Our target is an NTR domain-containing protein from Strongyloides.

Here is the target's sequence: MRYLLKKIIFIILIIDFNFNYQIEGCDCMRIQLDDKNTYCLPEWISFVKILNKDVNMVYGTDEISQEEVGIKYTIKHLQILKKPKNIKNESLPNVITTASNTAMCGIDFLNVSDSYILSGQINSDNTLGINLCGGLVYNDDKINSMKKLRNYQKIIECS

And here is the starting minibinder: MREEARALFEAAKEVLEEAEKEGAAKIKAYILKLPGGDLLLIFKLYYPDGTYSQVALRFRRRR

This is the structural model for those sequences.
């Protein structure tokens, strides 16, 4: 515990001395960590390229009151690693939505032209949903995560 | 400023202290520099019973 705190203090001191900040937090539900749960809990897992990013999206509201509710990413599936059994590969949605802020655990910082391993649920409007609680593979895990997920795709059956 | 660094440190300290109280056995921390100068600090908390949780702290740069 003390070593990790010292490392965090050191990193913070290097990076942040000259800036004003506001703090937002996302706290994720505690879940069982195992290979089957990692692969089976999300409805979809895919390696995607971000083609477009739209802010100020409104979902499920009428045409008169369009209010900002989230972020919309238009994506290309480079490799689908998991999909629902009742969906053919080409029919997985190409639109991802997420909350516009971190307090709601949104992933609002993906860059157009970049590629990411994402996972999540399928929304009732047939868009893909992501959040910070398991929806993004962080950079220093990406290579190992792709290898694991390809293996899981071969060997794991979800109920 | 020093006040900003202290706030950052205190928020991270609260996460780590709560993780210790809950019995976390292993903690991984990540820091991401986001476009626009924001920072995203991510704690992955691993527990002896085989569960895990995650806390993300976003530090937004004021203009």
């Amino acid at each position: 515990m003390r070593y990790l705190l010292k490392k965090i203090i050191f990193i913070i001191l290097i990076i942040d001395f000259n800036f004003n900040y506001q703090i937002e937090g996302c706290d994720c539900m505690r879940i069982q960590l195992d290979d089957k749960n990692t692969y089976c809990l999300p409805e979809w897992i895919s390696f995607v390229k971000i083609l477009n990013k739209d802010v100020n999206m409104v979902y499920g509201t009428d045409e008169i009151s369009q209010e900002e509710v989230g972020i919309k990413y238009t994506i290309k599936h480079l490799q689908i690693l998991k999909k629902p059994k009742n969906i053919k590969n080409e029919s997985l949605p190409n639109v991802i939505t997420t909350a516009s802020n971190t307090a709601m655990c949104g992933i609002d910082f993906l860059n157009v032209s970049d590629s990411y391993i994402l996972s999540g649920q399928i929304n009732s409007d047939n868009t893909l949903g992501i959040n910070l609680c398991g929806g993004l593979v962080y950079n220093d895990d990406k290579i190992n995560s792709m290898k694991k997920l390809r293996n899981y795709q071969k060997i794991i059956e979800c109920s | 400023m020093r006040e900003e660094a202290r706030a950052l440190f205190e928020a991270a300290k609260e996460v780590l202290e709560e993780a210790e109280k809950e019995g976390a056995a292993k903690i991984k921390a990540y820091i991401l520099k986001l476009p626009g100068g924001d920072l995203l600090l991510i704690f992955k908390l691993y527990y002896p019973d085989g569960t895990y949780s995650q806390v993300a702290l976003r530090f937004r740069r004021r203009r």

The complexes we look at are computer models, and the binding outcomes are predictions drawn from them, not measurements.

## Candidate 1: Y30F/Y52R

The starting design is our first reference. Its Y30, on strand 1, rests against the target's D140. Its Y52, on strand 3, pairs backbones with the target's I31 and lies against I31 and L33.

The Y30F/Y52R variant is predicted to bind less tightly than the reference. The model cannot place it reliably, so we have no new contacts to read. Arginine may be a poor fit beside those hydrophobic residues, but the hydroxyl lost at position 30 could matter too.

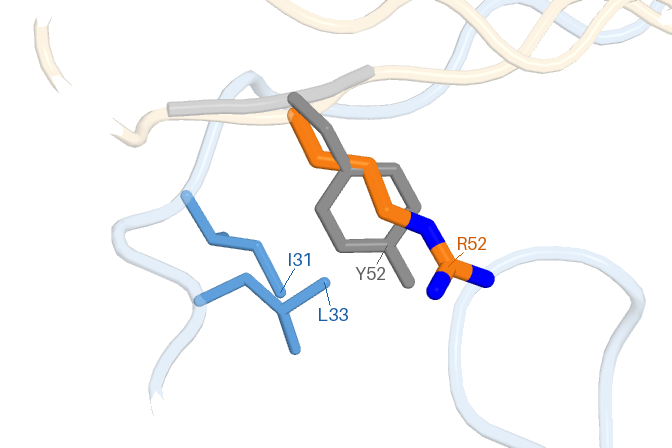
Y52R beside the target's I31 and L33, with the old side chain in gray, the new one in orange and target residues in blue. The close-ups each come from a single predicted structure, whose polar contacts are dashed; the text follows the consensus of the predictions, so the two can differ.

## Candidate 2: K44Y/Y52D

We change the binder's Y52 again, along with K44 on strand 2, which leans on the target's Y138.

The predicted effect on binding is unfavorable, and again no trustworthy arrangement emerges. Both candidates put a charge at position 52, which suggests that its hydrophobic neighbors tolerate charge poorly, although each carries a second mutation.

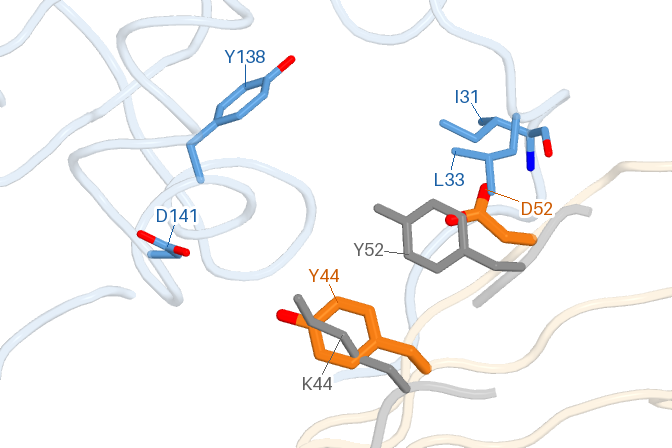
K44Y/Y52D with the target's I31, L33, Y138 and D141.

## Candidate 3: E4D

E4, on the binder's helix, only grazes the target's F19, N20 and Y21.

Computed against the reference, E4D comes out flat for binding. The aspartate settles against Y21, but keeping the charge and shortening such a peripheral side chain probably changes little.

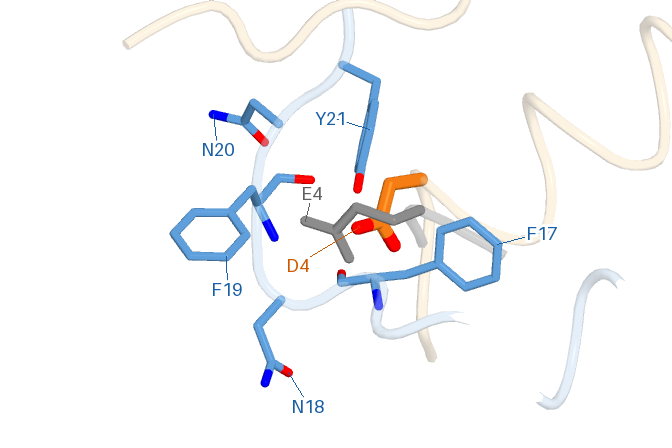
E4D near the target's F17, N18, F19, N20 and Y21.

## Candidate 4: D49L

D49, in the binder loop leading into strand 3, forms a salt bridge with the target's R30.

According to the model, D49L leaves binding essentially unaffected. The bridge disappears, and residue 49 makes a backbone hydrogen bond to the target's Q32, while the binder's helix gains contacts with the target's M1, L5 and Y21. Either these compensate or the bridge contributes little.

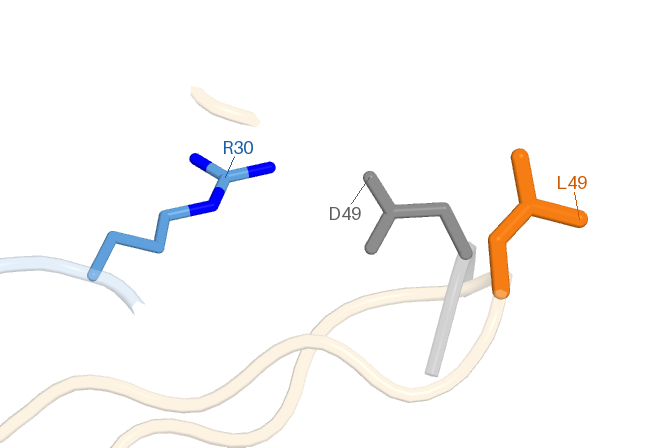
D49L and the target's R30.

## Candidate 5: E4A/I42M

Here we pair the lightly engaged E4 with the binder's I42, which sits on strand 2 against the target's Y138.

We get a complex predicted to be weaker than the reference, with no dependable placement of the binder. Methionine is more flexible than isoleucine and generally less at home in a strand, which could unsettle the surface facing Y138. We cannot separate the two mutations here, though.

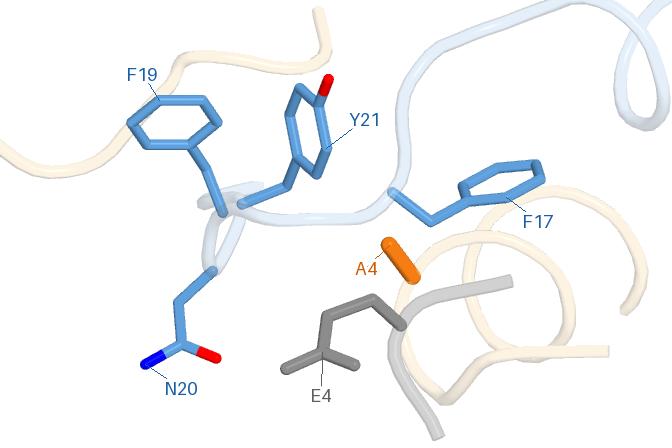
E4A near the target's F17, F19, N20 and Y21.

## Candidate 6: Q54T/R58E

Both positions lie on the binder's strand 3. Q54 pairs backbones with the target's C28, touches that residue and hydrogen-bonds to the backbone of L132. R58 pairs with the target's E24, touches and hydrogen-bonds to T102, and forms a salt bridge with D108.

For binding, the modeled effect is unfavorable. The backbone pairing and T102 contacts survive, but T54 no longer reaches L132, and E58 puts a negative charge close to the target's E24 and D108. Repulsion is a likely explanation, although the threonine may contribute.

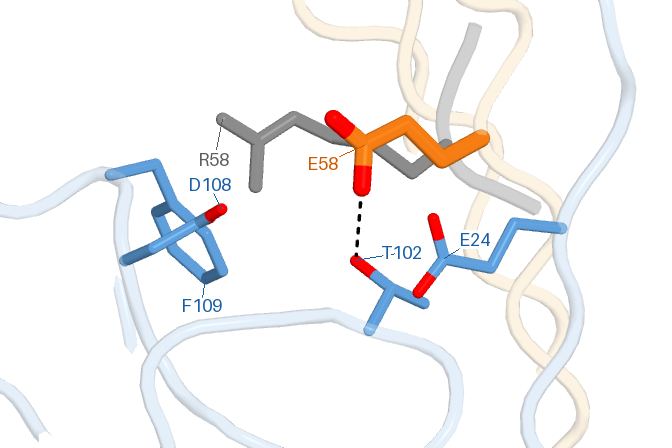
R58E among the target's E24, T102, D108 and F109.

## Candidate 7: F43L/K44E

These are neighbors on the binder's strand 2, where F43 touches the target's I8 and K44 touches Y138.

Compared with the reference, the computed outcome is positive for binding, so F43L/K44E becomes our new reference. Notice that L43 has no lasting target contact and E44 only brushes Y138. The whole binder shifts, losing contacts with the target's I11 and I15, while its E3 meets N20 and Y21. The gain may come from this repositioning, and we cannot credit either mutation alone.

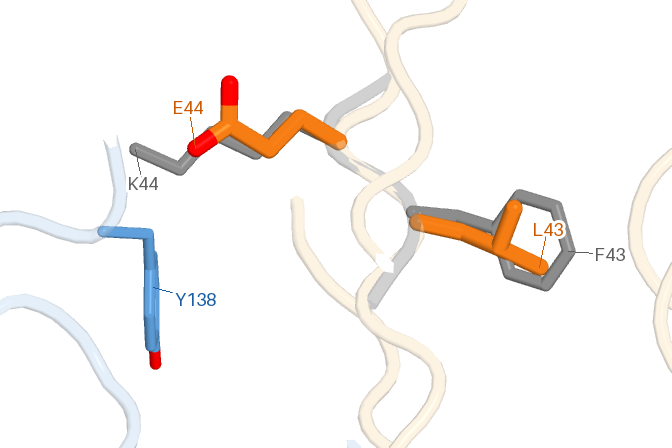
F43L/K44E with the target's Y138, the old binder laid onto the new pose.

## Candidate 8: E10W

In the shifted arrangement, E10 on the binder's helix lies against the target's F19.

The E10W variant is predicted to bind about as tightly as the reference. Tryptophan spreads across the target's F10, I11, I14 and I15, while the binder's R6 loses F19 and its E14 loses I14. We may simply be trading one set of contacts for another.

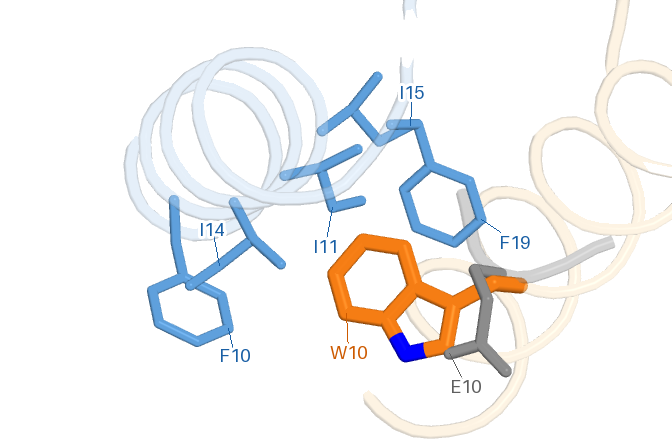
E10W with the target's F10, I11, I14, I15 and F19.

## Candidate 9: A56F

A56, in the middle of the binder's strand 3, engages the target only by pairing backbones with C26.

According to the model, A56F increases binding, and we carry it forward. The pairing stays, and the new ring nestles against the target's C26, C28, L132 and Y138. The binder's E44 and Q54 also gain hydrogen bonds to Y138, though its helix loosens around the target's F19 and N20. The ring probably fills a hydrophobic space that alanine leaves empty.

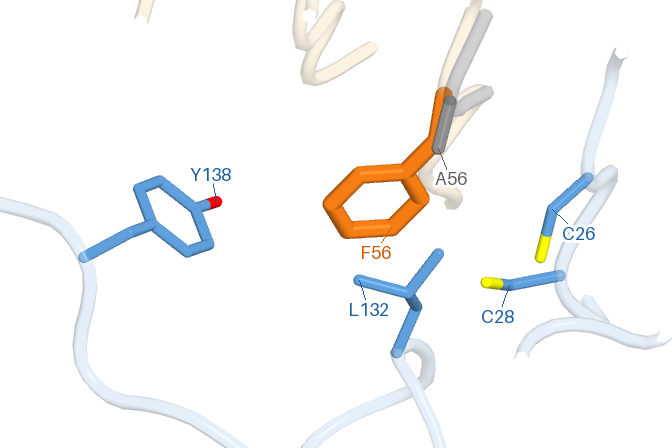
A56F with the target's C26, C28, L132 and Y138.

## Candidate 10: F59A

Further along the same strand, the binder's F59 rests on the target's I23.

The prediction is a tighter complex, and F59A joins the reference. Alanine makes only glancing contact with the target's Q22 and I23. However, the binder's A11 now reaches I23, and its P35 meets the target's F109 and N111. Removing the ring may let the partners settle together more comfortably.

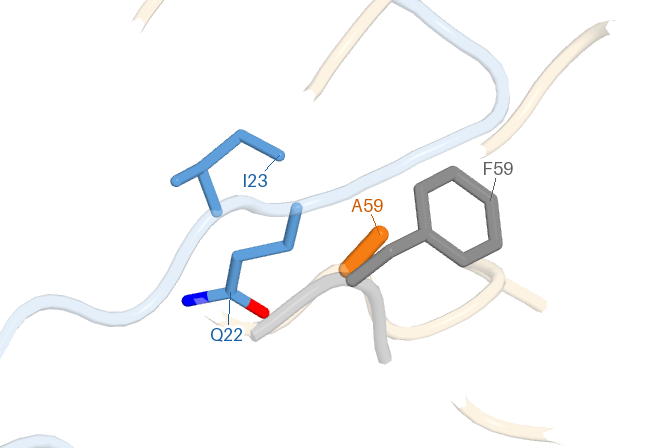
F59A near the target's Q22 and I23, the old binder laid onto the new pose.

## Candidate 11: A25W

A25, on the binder's strand 1, has no persistent contact with the target.

The predicted effect of A25W on binding is neutral. Even tryptophan just skims the target's Y3, so this position probably lies too far from the interface for bulk to help.

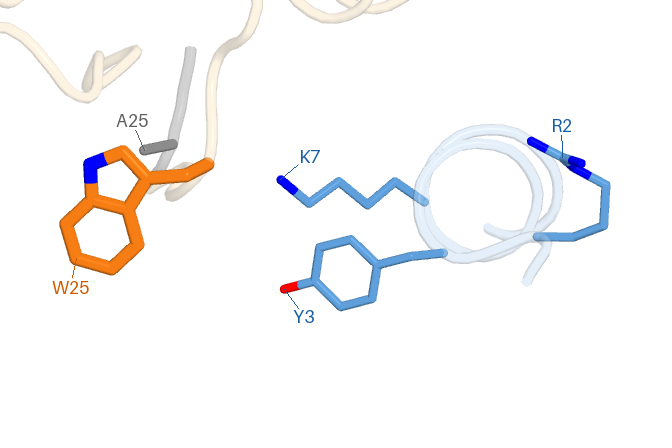
A25W with the target's R2, Y3 and K7.

## Candidate 12: V55T

Back on strand 3, the binder's V55 makes only faint contact with the target's C26 and D27.

Set against the reference, V55T leaves computed binding about level. Threonine keeps valine's branched shape and adds a hydrogen bond to D27. That bond may only repay the cost of taking both groups away from water.

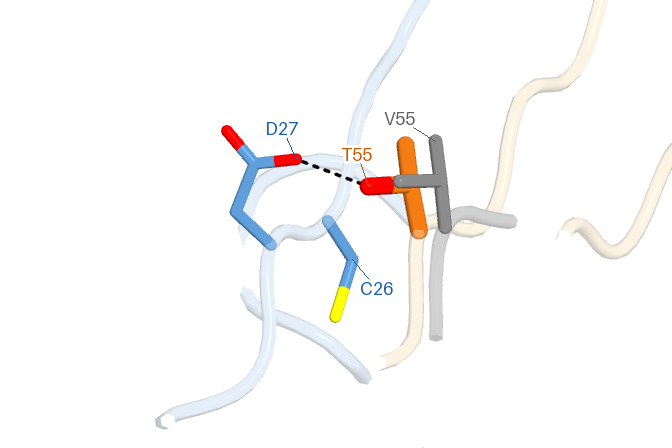
V55T beside the target's C26 and D27.

## Candidate 13: R58H

We return to the binder's R58, which pairs with the target's E24, contacts T102 and forms the salt bridge to D108.

In the model, R58H makes no real difference to binding. Histidine retains the backbone pairing and T102 contacts but gives up the bridge. So the bridge looks dispensable, and repulsion explains the earlier glutamate result better than its loss does.

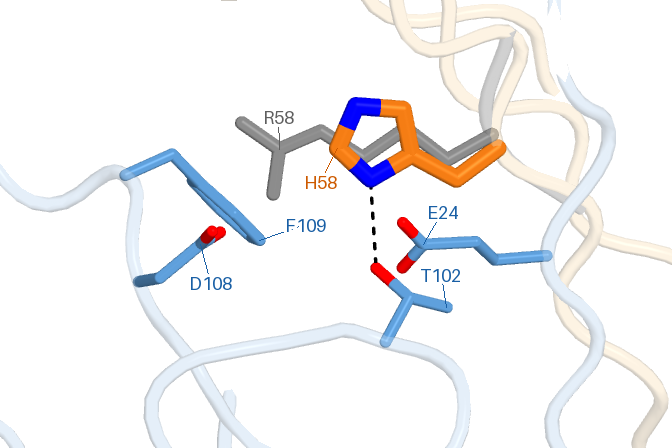
R58H among the target's E24, T102, D108 and F109.

## Candidate 14: Q54T/R58H

Now we also change the binder's Q54, which in this reference contacts the target's C28 and hydrogen-bonds to Y138. R58 again starts out engaging E24, T102 and D108.

This pair is expected to bind about as tightly as the reference. T54 keeps C28 but loses the bond to Y138, and H58 behaves as before. Since threonine is tolerated here, R58E becomes the stronger suspect in candidate 6, bearing in mind that the reference has changed.

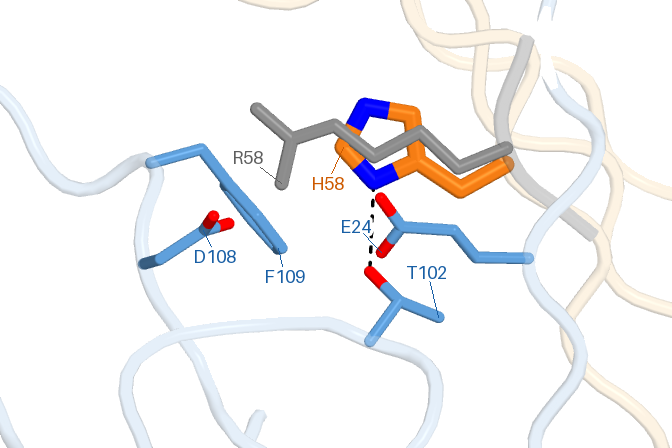
R58H, from the Q54T/R58H pair, with the target's E24, T102, D108 and F109.

## Candidate 15: L32M

The binder's L32, on strand 1, now sits just within reach of the target's Y138.

For predicted binding, L32M is neutral. Methionine lightly brushes both F109 and Y138 on the target, apparently too loosely to add anything.

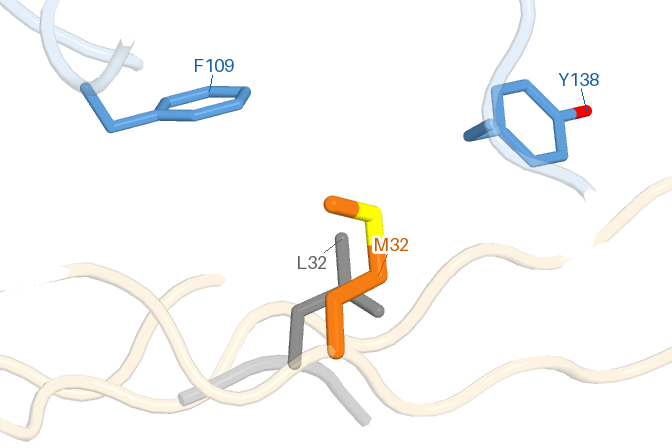
L32M with the target's F109 and Y138.

## Candidate 16: E4A/Y46F

In this reference, the binder's E4 lies against the target's Y21, and Y46, on strand 2, lies against the target's L33.

The computed outcome for binding is flat. Both new residues keep those contacts, so neither the acid nor the hydroxyl seems necessary. That points toward I42M as the trouble in candidate 5, although we never see it alone and the background differs.

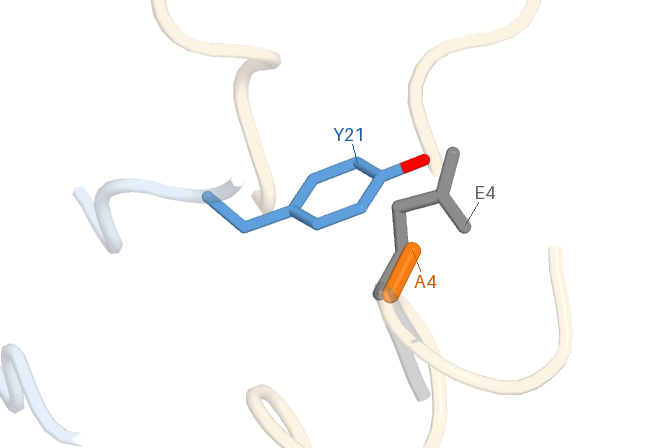
E4A beside the target's Y21.

## Candidate 17: Y52M

This time we change Y52 by itself, where it pairs backbones with the target's I31 and covers I31 and L33.

According to the model, binding stays about the same. Methionine keeps the pairing and the L33 contact, while no longer resting on I31. An uncharged, hydrophobic side chain appears sufficient, which fits our suspicion about arginine and aspartate.

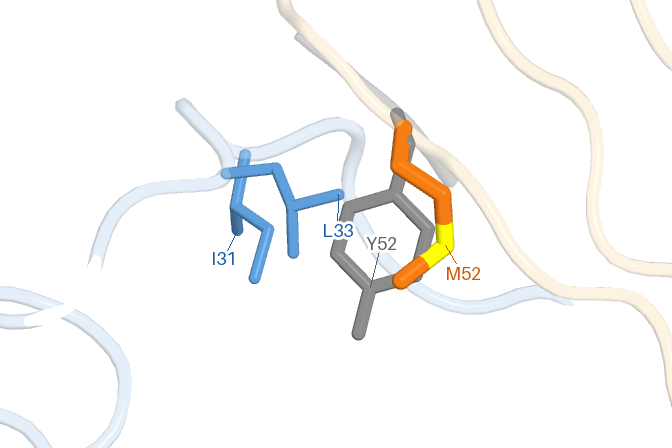
Y52M beside the target's I31 and L33.

## Candidate 18: Y46F/R58H

Here we combine mutations at the binder's Y46, next to the target's L33, and R58, next to E24, T102 and D108.

The modeled complex is about as tight as the reference. F46 holds on to L33, and H58 keeps E24 and T102 without the D108 bridge. Each mutation has been tolerated before, and combining them reveals no added benefit.

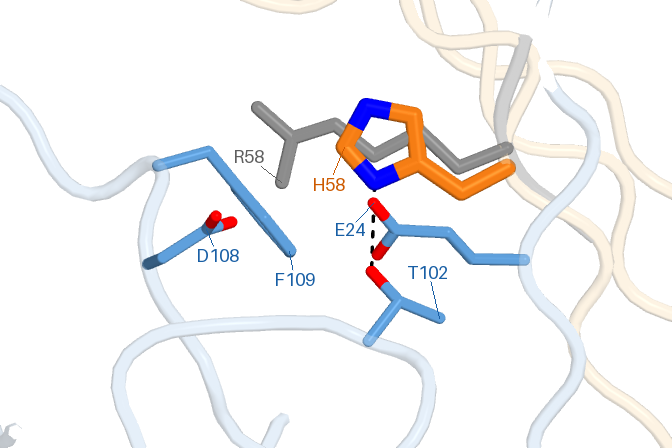
R58H, from the Y46F/R58H pair, with the target's E24, T102, D108 and F109.

## What this target wants

Our best design is candidate 10, which carries F43L/K44E/A56F/F59A. It is predicted to bind far better than the starting design, with a confidently modeled interface.

Here is its sequence: MREEARALFEAAKEVLEEAEKEGAAKIKAYILKLPGGDLLLILELYYPDGTYSQVFLRARRRR

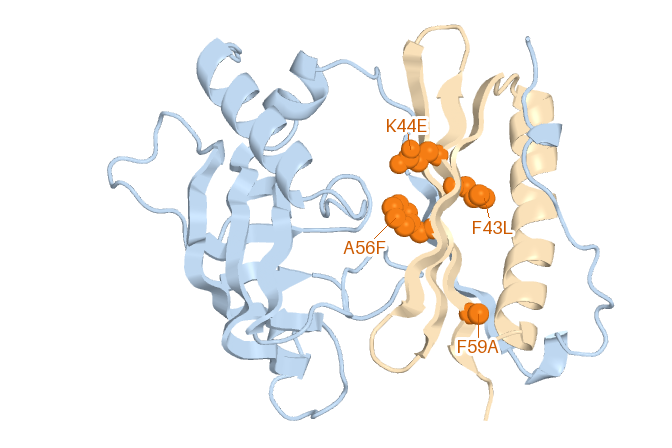
The final complex, with the target in pale blue, the binder in pale orange and the side chains that differ from the start as orange spheres.

The predictions favor a binder that lays a strand alongside the target's N20 to L33. Binder positions 50, 52, 54, 56, 58, 60 and 62 supply that backbone pairing. Along the strand, the models prefer a large hydrophobic ring at 56, against the target's C26, C28, L132 and Y138, and a small residue at 59, near I23. Position 52 accepts tyrosine or methionine, 54 glutamine or threonine, and 58 arginine or histidine.

Around that strand, the models support an aromatic residue at binder position 46 against the target's L33, and L43 and E44 taken together. We would also keep the binder's I42 against the target's Y138, and its L34, P35 and L40 against F109, though those last three are untested.

The predictions argue against a negative charge at 58 and, more tentatively, against charge at 52 or methionine at 42. Tryptophan at 10 or 25 and an extra hydrogen bond at 55 bring no predicted gain. What this target seems to reward is a well-paired strand, with bulk where there is space to fill and a small side chain where the partners need room.